A helical surface that mixes aliphatic side chains with hydroxyl groups and charges poses a chemical problem: a binder must cover the greasy parts without stranding the polar ones. Here that surface belonged to a carboxymuconolactone decarboxylase family protein from Senegalimassilia, and the binder was a nanobody. All structures and changes in binding came from prediction, not experiment.

Target sequence: MAGHAFRLPGHRRVPRHAARCAKLRQRELVTFCYIAAQGGCDAQAKAHVAANLSVGNTKELLVAAVSSDLPFIGYPRTLNALAAIEDASK

Starting nanobody: QVQLVESGGGLVQSGDSLRLSCTASGRTFSSLPFGWYRQAPGKRRELVADIMSDGSTNYADSVKGRFTISRDNTKDTVYLQMNSLKPEDTAVYYCNAIDMSRAGPYWGKGTQVTVSS

Folding the sequences together gives this model.
């Protein structure tokens, strides 16, 4: 049952599954960045950090994405999002 | 790791000026964005001003035209020049830095500014 054992009947492989997982990770990342940019949504921000972690995005990726948005979303929203990442990562 | 130490707070009269300093110890001062926050009794901590590594600045509406943020990378120091102080400016002022290569922001311990009428 290695990762390549998606043959018939118990298997269809792998490139489509991997592409779908990458799309899911990208969608969750973008959604979190949107929530962070919106501001005032601390519970939603924390929930979306958790959603990102559950699909395999890392804390480091979320920090990098939010910090790169600083010139566009401003200092307070960036700090609030960083706090949500720290809180949800405990 | 970055450590931030604020100084320059004190008791002043309405209309006075005061200059706060935030000195950073650590390895990467010139690459970091910095912010000044303040917290008045019973209020949430709020942004006063921020300065990016390229020197660009932003200000809260309540302080525009009165306060100026600046940085001196040779002294690893960020300044907040506060002119035309009002009693409403009374707060503990905190320096903050964001290290984009690491998790979490860095906060100073704060310096008290009290403006009497």
């Amino acid at each position: 049952m290695a990762g390549h054992a998606f043959r018939l009947p118990g298997h269809r492989r792998v490139p489509r599954h991997a592409a779908r997982c990458a799309k899911l990770r990208q969608r969750e990342l973008v959604t979190f960045c949107y929530i962070a940019a919106q501001g005032g949504c601390d519970a939603q921000a924390k929930a979306h950090v958790a959603a990102n972690l559950s699909v395999g995005n890392t804390k480091e990726l979320l920090v990098a994405a939010v910090s790169s948005d600083l010139p566009f979303i401003g200092y307070p929203r960036t700090l609030n999002a960083l706090a949500a990442i720290e809180d949800a990562s405990k | 790791q970055v450590q931030l130490v604020e100084s320059g707070g004190g008791l002043v009269q309405s209309g006075d000026s005061l200059r706060l300093s935030c000195t950073a110890s650590g390895r990467t001062f010139s690459s970091l964005p910095f912010g000044w926050y303040r917290q008045a009794p019973g209020k949430r901590r709020e942004l006063v001003a921020d300065i990016m590594s390229d020197g660009s600045t932003n200000y809260a509406d309540s302080v525009k035209g009165r306060f100026t943020i600046s940085r001196d990378n040779t002294k690893d120091t960020v300044y907040l020049q506060m002119n035309s102080l009002k009693p409403e400016d009374t707060a503990v002022y905190y320096c903050n830095a964001i290290d984009m290569s690491r998790a979490g922001p860095y906060w100073g311990k704060g310096t008290q500014v009290t403006v009497s009428s």

Numbering is sequential along each chain, following no antibody scheme, and residues are the nanobody's unless marked as the target's. Each variant was built on the current lead, initially the starting design.

Variant 1 combined Phe34 to Ile in CDR1 with Ile98 to Lys and Met100 to Phe in CDR3. Phe34 had grazed target Tyr75, Ile98 had met target Tyr75, Leu79 and Leu82, and Met100 had touched target Ser67 and Leu70. Predicted affinity fell sharply, and no reliable complex emerged. Burying a charge at position 98 was a plausible cause, though not an isolated one.

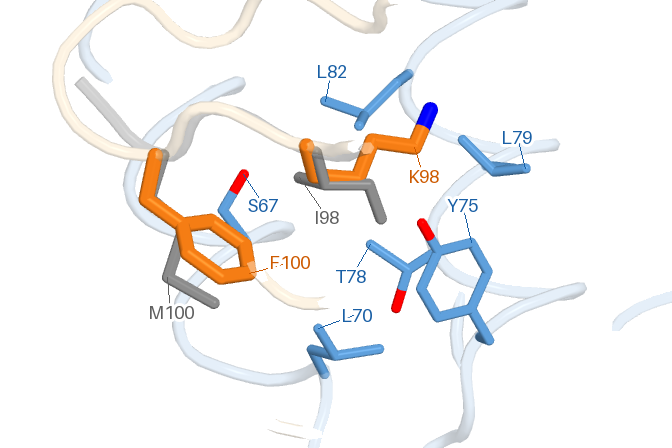
Ile98 to Lys and Met100 to Phe overlaid on the earlier pose near target Leu70, Tyr75 and Leu79, with old side chains gray, new ones orange and target residues blue. Here and below, any dashes link polar atoms that lie close in one sampled model; some don't hold up in repeat predictions, and the text doesn't count them.

Variant 2 changed Ala97 to Val, Ile98 to Thr and Arg102 to Trp. Beside the well-packed Ile98, Ala97 had skimmed target Tyr75, while Arg102 had brushed target Val63. It was predicted to bind far worse and could not be placed reliably, perhaps because threonine was too small and polar for position 98.

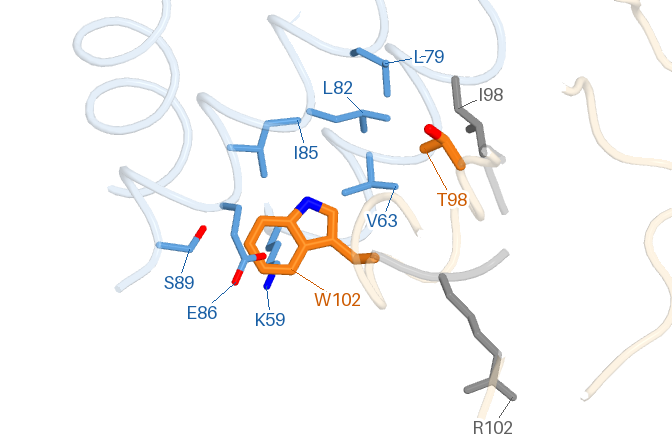
Ile98 to Thr and Arg102 to Trp, overlaid near target Val63, Leu79 and Leu82.

Variant 3 changed only Arg102 to Met, at the fringe of target Val63. Predicted affinity fell, leaving the binding geometry uncertain. So marginal a contact did not explain the loss.

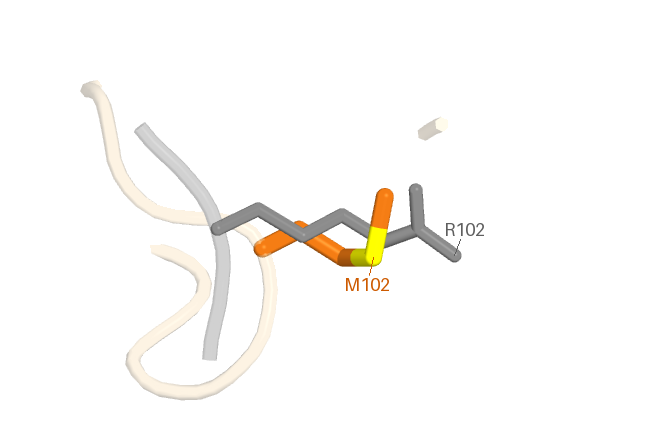
Arg102 to Met, with no target residue close enough to draw.

Variant 4 paired Gly35 to Tyr with Asn96 to Met. Both original residues had made backbone hydrogen bonds with target Tyr75; Asn96 had added another hydrogen bond and packed against target Tyr75 and Leu79. The pair was predicted to destabilize the complex severely. No dependable pose remained, possibly through crowding and lost hydrogen bonding.

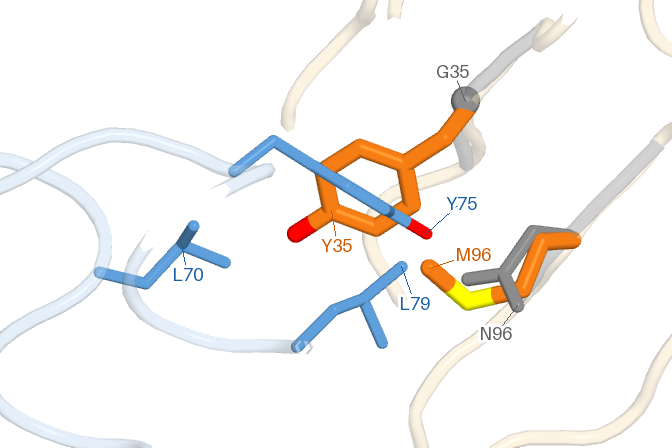
Gly35 to Tyr and Asn96 to Met, overlaid near target Tyr75 and Leu79.

Variant 5 changed Ile98 to Leu, against target Tyr75, Leu79 and Leu82, and Gly104 to Ala, where there had been no lasting contact. Predicted affinity rose, making this the current lead. Leu98 kept those partners and added target Thr78, while Ala104 grazed target Glu86. Met100 exchanged target Leu70 for target Leu82. Leucine's branching may have fitted better, although alanine could also have steadied the loop.

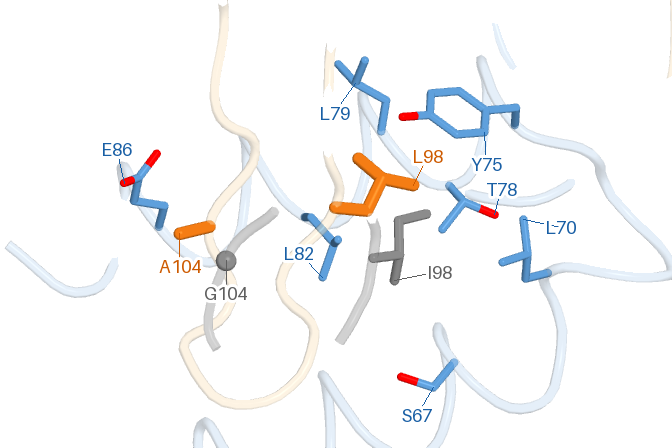
Ile98 to Leu and Gly104 to Ala near target Tyr75, Thr78, Leu82 and Glu86.

Variant 6 combined Ser53 to Thr in CDR2 with Ala103 to Val and Pro105 to Ala in CDR3. Ser53 had lacked a steady partner, Ala103 had touched target Lys59, and Pro105 had rested on target Leu82 and Ala83. It was predicted to bind better and became the current lead. Val103 additionally reached target Val63, Leu82, Ile85 and Glu86, Ala105 skimmed target Leu79, and Thr53 remained unengaged. Wider packing or a less constrained loop could have been responsible.

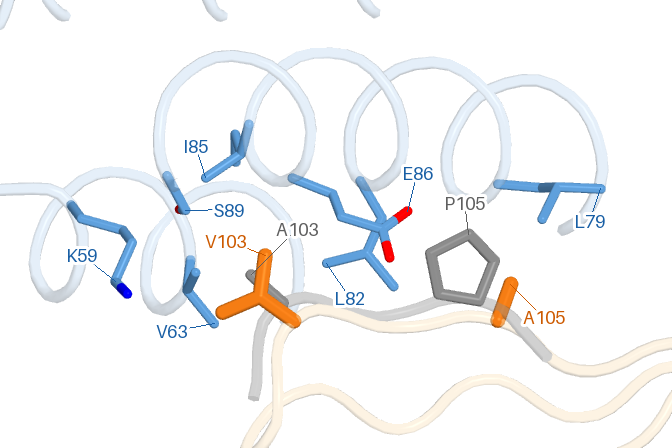
Ala103 to Val and Pro105 to Ala near target Lys59, Leu82 and Ile85.

Variant 7 changed Met100 to Phe, where methionine had contacted target Ser67 and Leu82. The substitution was predicted to stabilize the complex and was carried forward. Phe100 retained both partners and added target Val63, Leu70 and Thr78, the last of which Leu98 relinquished. The broad ring probably bridged the largely nonpolar helical faces more fully than a slender chain could.

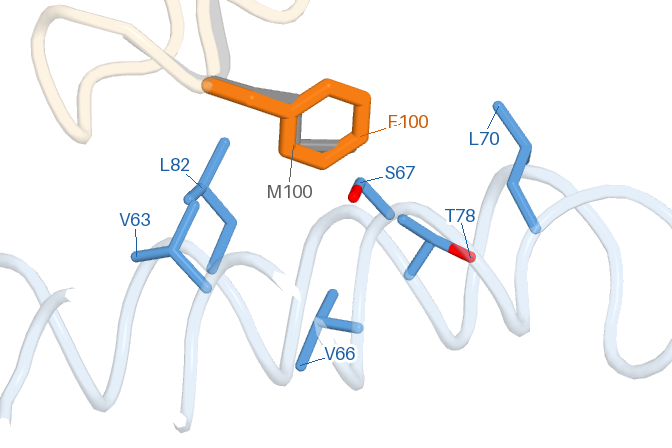
Met100 to Phe among target Val63, Ser67, Leu70, Thr78 and Leu82.

Variant 8 introduced Phe34 to Leu, Gly35 to Ile and Leu98 to Ala. All had bordered target Tyr75, with Leu98 also covering target Leu79 and Leu82. Predicted affinity fell steeply, without a trustworthy structure. Crowding at position 35 or a cavity at 98 could have explained this.

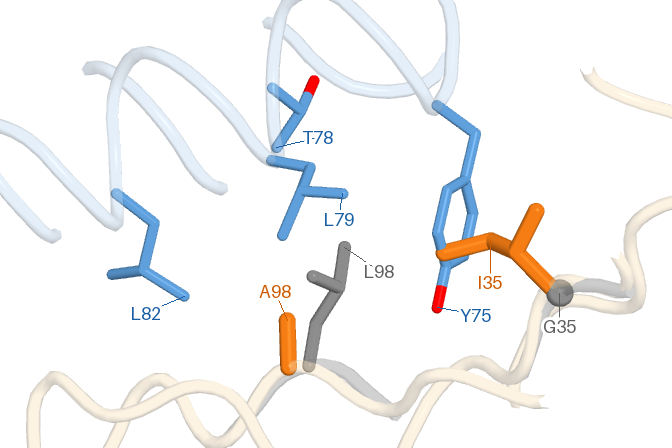
Gly35 to Ile and Leu98 to Ala, overlaid near target Tyr75, Leu79 and Leu82.

Variant 9 changed Gly35 to Ala, at the backbone hydrogen bond with target Tyr75, and Asp99 to Asn, which had grazed target Leu82. Predicted affinity held steady, and the current lead stayed. Ala35 packed against target Tyr75, Pro33 took over backbone hydrogen bonding to it, and framework Leu47 lost contact with it. A methyl group apparently fitted after local adjustment.

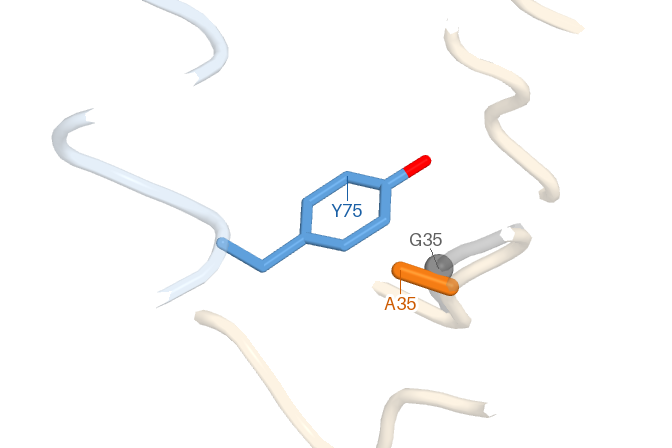
Gly35 to Ala beside target Tyr75.

Variant 10 combined Leu98 to Ile, Ser101 to Pro and Ala105 to Pro. Leu98 had covered target Tyr75, Leu79 and Leu82, Ser101 had been unengaged, and Ala105 had brushed target Leu79 and Glu86. It was predicted to bind much worse. In a shifted pose, Pro105 met target Leu79, but Ile98 missed target Leu82 and Phe100 lost target Thr78. The prolines may have distorted CDR3, though the change at 98 could have contributed.

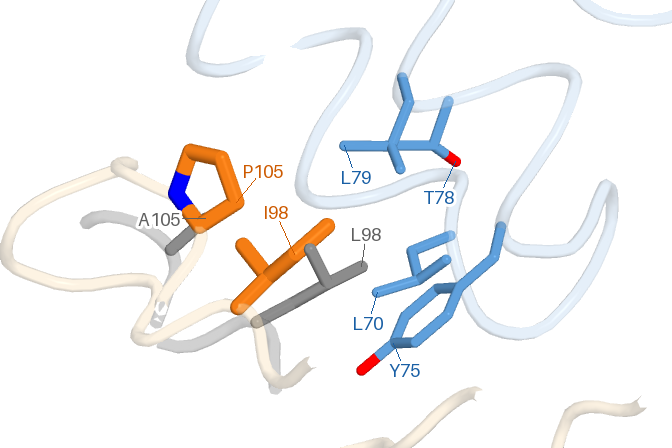
Leu98 to Ile and Ala105 to Pro near target Tyr75 and Leu79, with the old binder overlaid on the new pose.

Variant 11 changed Phe34 to Tyr, on the edge of target Tyr75. Predicted affinity was essentially unchanged, and the substitution was not kept. The contact remained glancing, presumably giving the hydroxyl little to do.

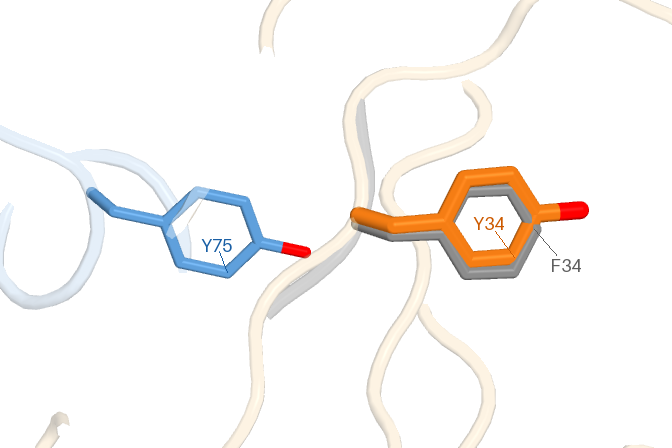
Phe34 to Tyr beside target Tyr75.

Variant 12 paired Phe34 to Ile with Phe100 to Val. The first ring had skimmed target Tyr75; the second had spanned target Val63, Ser67, Leu70, Thr78 and Leu82. The pair was predicted to destabilize the complex greatly, and no convincing pose resulted. Valine was probably too short to replace Phe100, although Ile34 could have shared the blame.

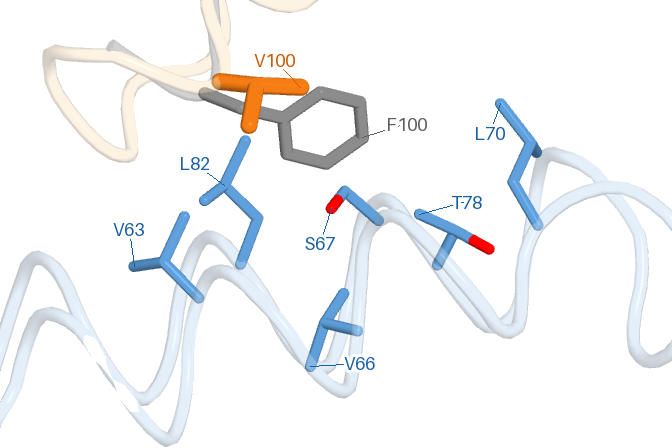
Phe100 to Val, overlaid near target Val63, Leu70 and Leu82.

Variant 13 introduced Gly35 to Ile beside target Tyr75, Met52 to Glu against target Leu70, and Val103 to Asn against target Lys59, Val63, Ile85 and Glu86. Predicted affinity fell heavily, with no reliable placement. Bulk at position 35 and polar groups on nonpolar surfaces were both plausible causes.

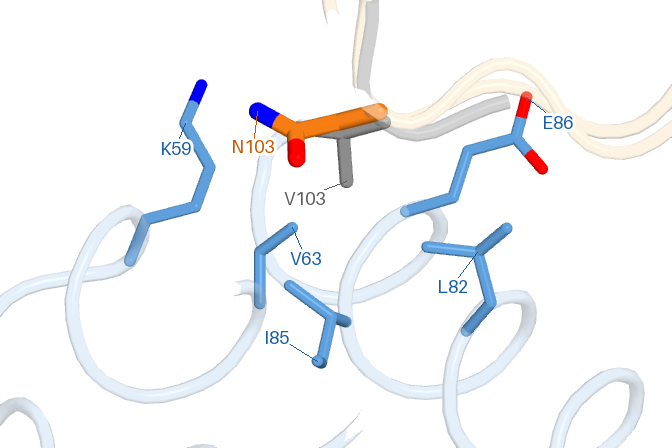
Val103 to Asn, overlaid near target Lys59, Val63 and Ile85.

Variant 14 changed only Val103 to Ala, at that same patch. It was predicted to bind about equally well, and the current lead kept valine. Ala103 touched only target Lys59, suggesting that valine's extra contacts mattered little and might not have explained the gain in variant 6.

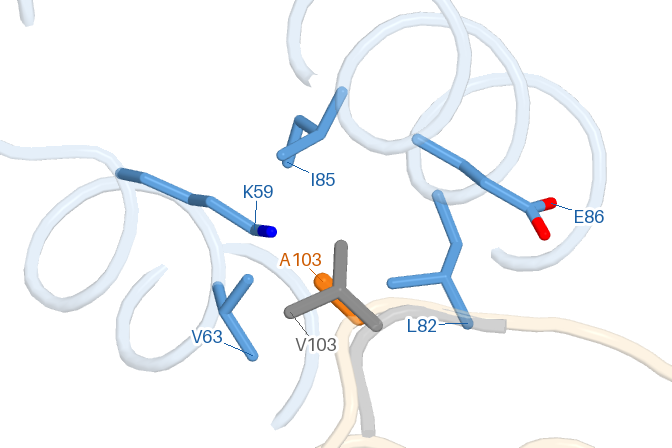
Val103 to Ala near target Lys59, Val63 and Ile85.

Variant 15 combined Asp50 to Trp, where aspartate had lain against target Tyr75, with Val103 to Asn in the patch around target Ile85. It was predicted to bind far worse and lacked a credible pose. The large indole may have crowded target Tyr75, but Asn103 could not be excluded.

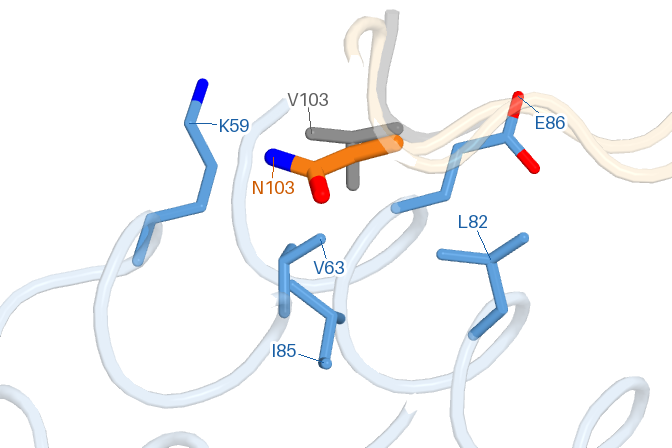
Val103 to Asn, overlaid near target Val63, Ile85 and Glu86.

Variant 16 changed Pro33 to Trp, Asp50 to Gln and Asn96 to Ser. Pro33 had rested on target Leu70, while the others had flanked target Tyr75. Predicted affinity fell sharply, and the geometry was unresolved. Added bulk or lost Asn96 hydrogen bonding might have been responsible.

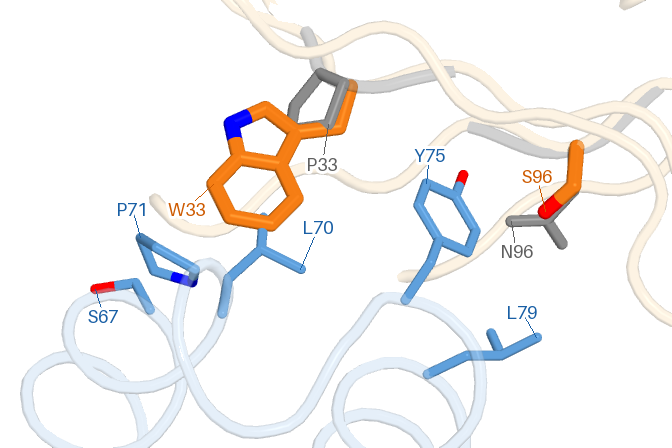
Pro33 to Trp and Asn96 to Ser, overlaid near target Leu70, Tyr75 and Leu79.

Variant 17 paired Pro33 to His, against target Leu70, with Gly35 to Asn, at the backbone bond to target Tyr75. These were predicted to destabilize the complex strongly. No dependable structure emerged, perhaps because both positions lacked room for larger polar groups.

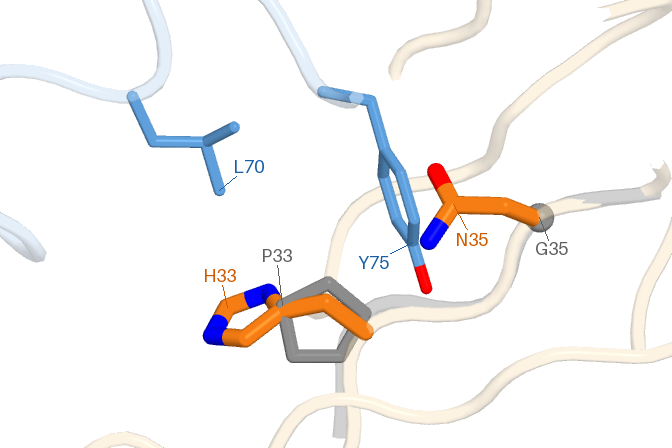
Pro33 to His and Gly35 to Asn, overlaid near target Leu70 and Tyr75.

Variant 18 changed Asn96 to Gln, lengthening the residue that had hydrogen-bonded to target Tyr75 and touched target Leu79. It was predicted to bind far worse and could not be positioned reliably. Because the amide was preserved, its exact reach appeared critical.

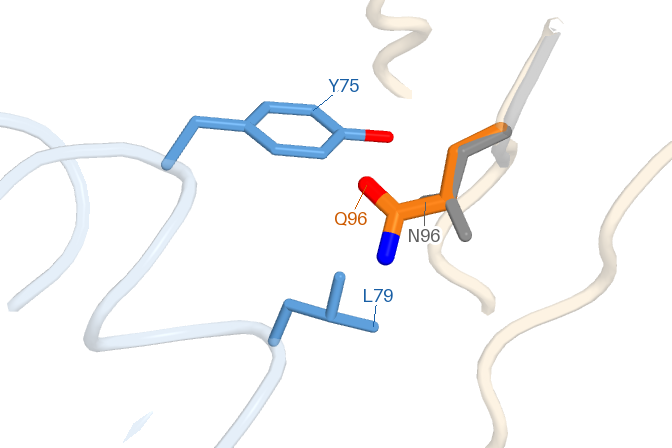
Asn96 to Gln, overlaid near target Tyr75 and Leu79.

Variant 19 combined Phe34 to Val and Asp99 to Glu, at light contacts with target Tyr75 and Leu82 respectively. Predicted affinity hardly moved, and neither was kept. Val34 still grazed target Tyr75, Pro33 gained a backbone hydrogen bond with it, and Glu99 had no steady partner. Both substituted positions seemed peripheral.

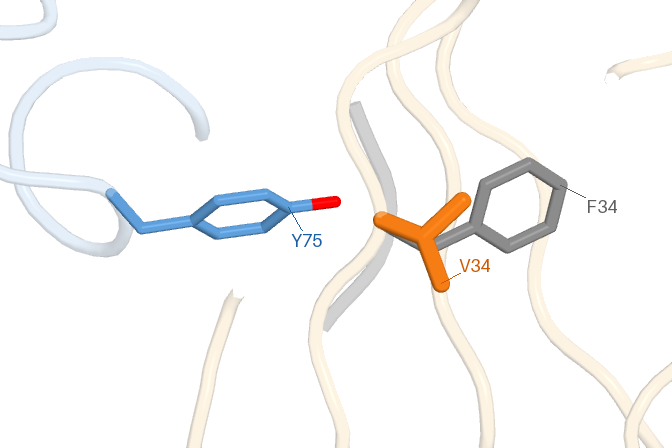
Phe34 to Val beside target Tyr75.

The best design was variant 7, carrying Ser53 to Thr, Ile98 to Leu, Met100 to Phe, Ala103 to Val, Gly104 to Ala and Pro105 to Ala. It was predicted to bind far better than the start, with moderate confidence in the modelled interface.

Final sequence: QVQLVESGGGLVQSGDSLRLSCTASGRTFSSLPFGWYRQAPGKRRELVADIMTDGSTNYADSVKGRFTISRDNTKDTVYLQMNSLKPEDTAVYYCNALDFSRVAAYWGKGTQVTVSS

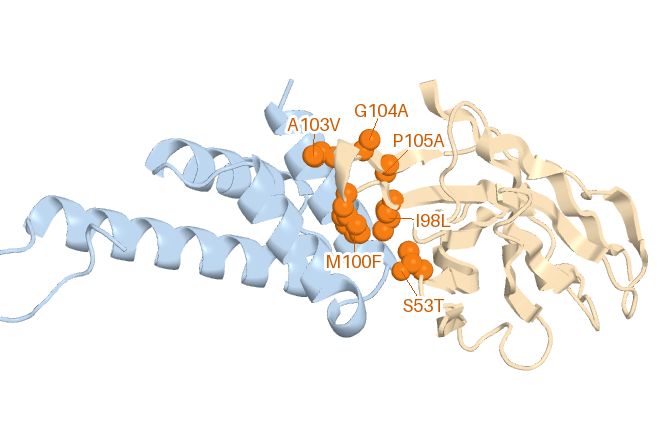
The final complex, with the target pale blue, the binder pale orange and side chains that differ from the start as orange spheres.

The predictions favored a binder that closely surrounded target Tyr75, using asparagine at 96 and glycine or alanine at 35, alongside Asp50 and framework Tyr37 and Leu47. They also favored nonpolar cover for the neighboring helical surface: phenylalanine at 100, the only gain traced to a single substitution, and probably leucine at 98. Pro33 and Met52 covered target Leu70, and Trp107 met target Leu79. Positions 34, 99 and 103 allowed some variation. The predictions argued against lengthening Asn96 or replacing Arg102 with methionine and, from combined substitutions only, against bulk at 33, 35 or 50, small or polar residues at 98, a short side chain at 100, and added prolines in CDR3.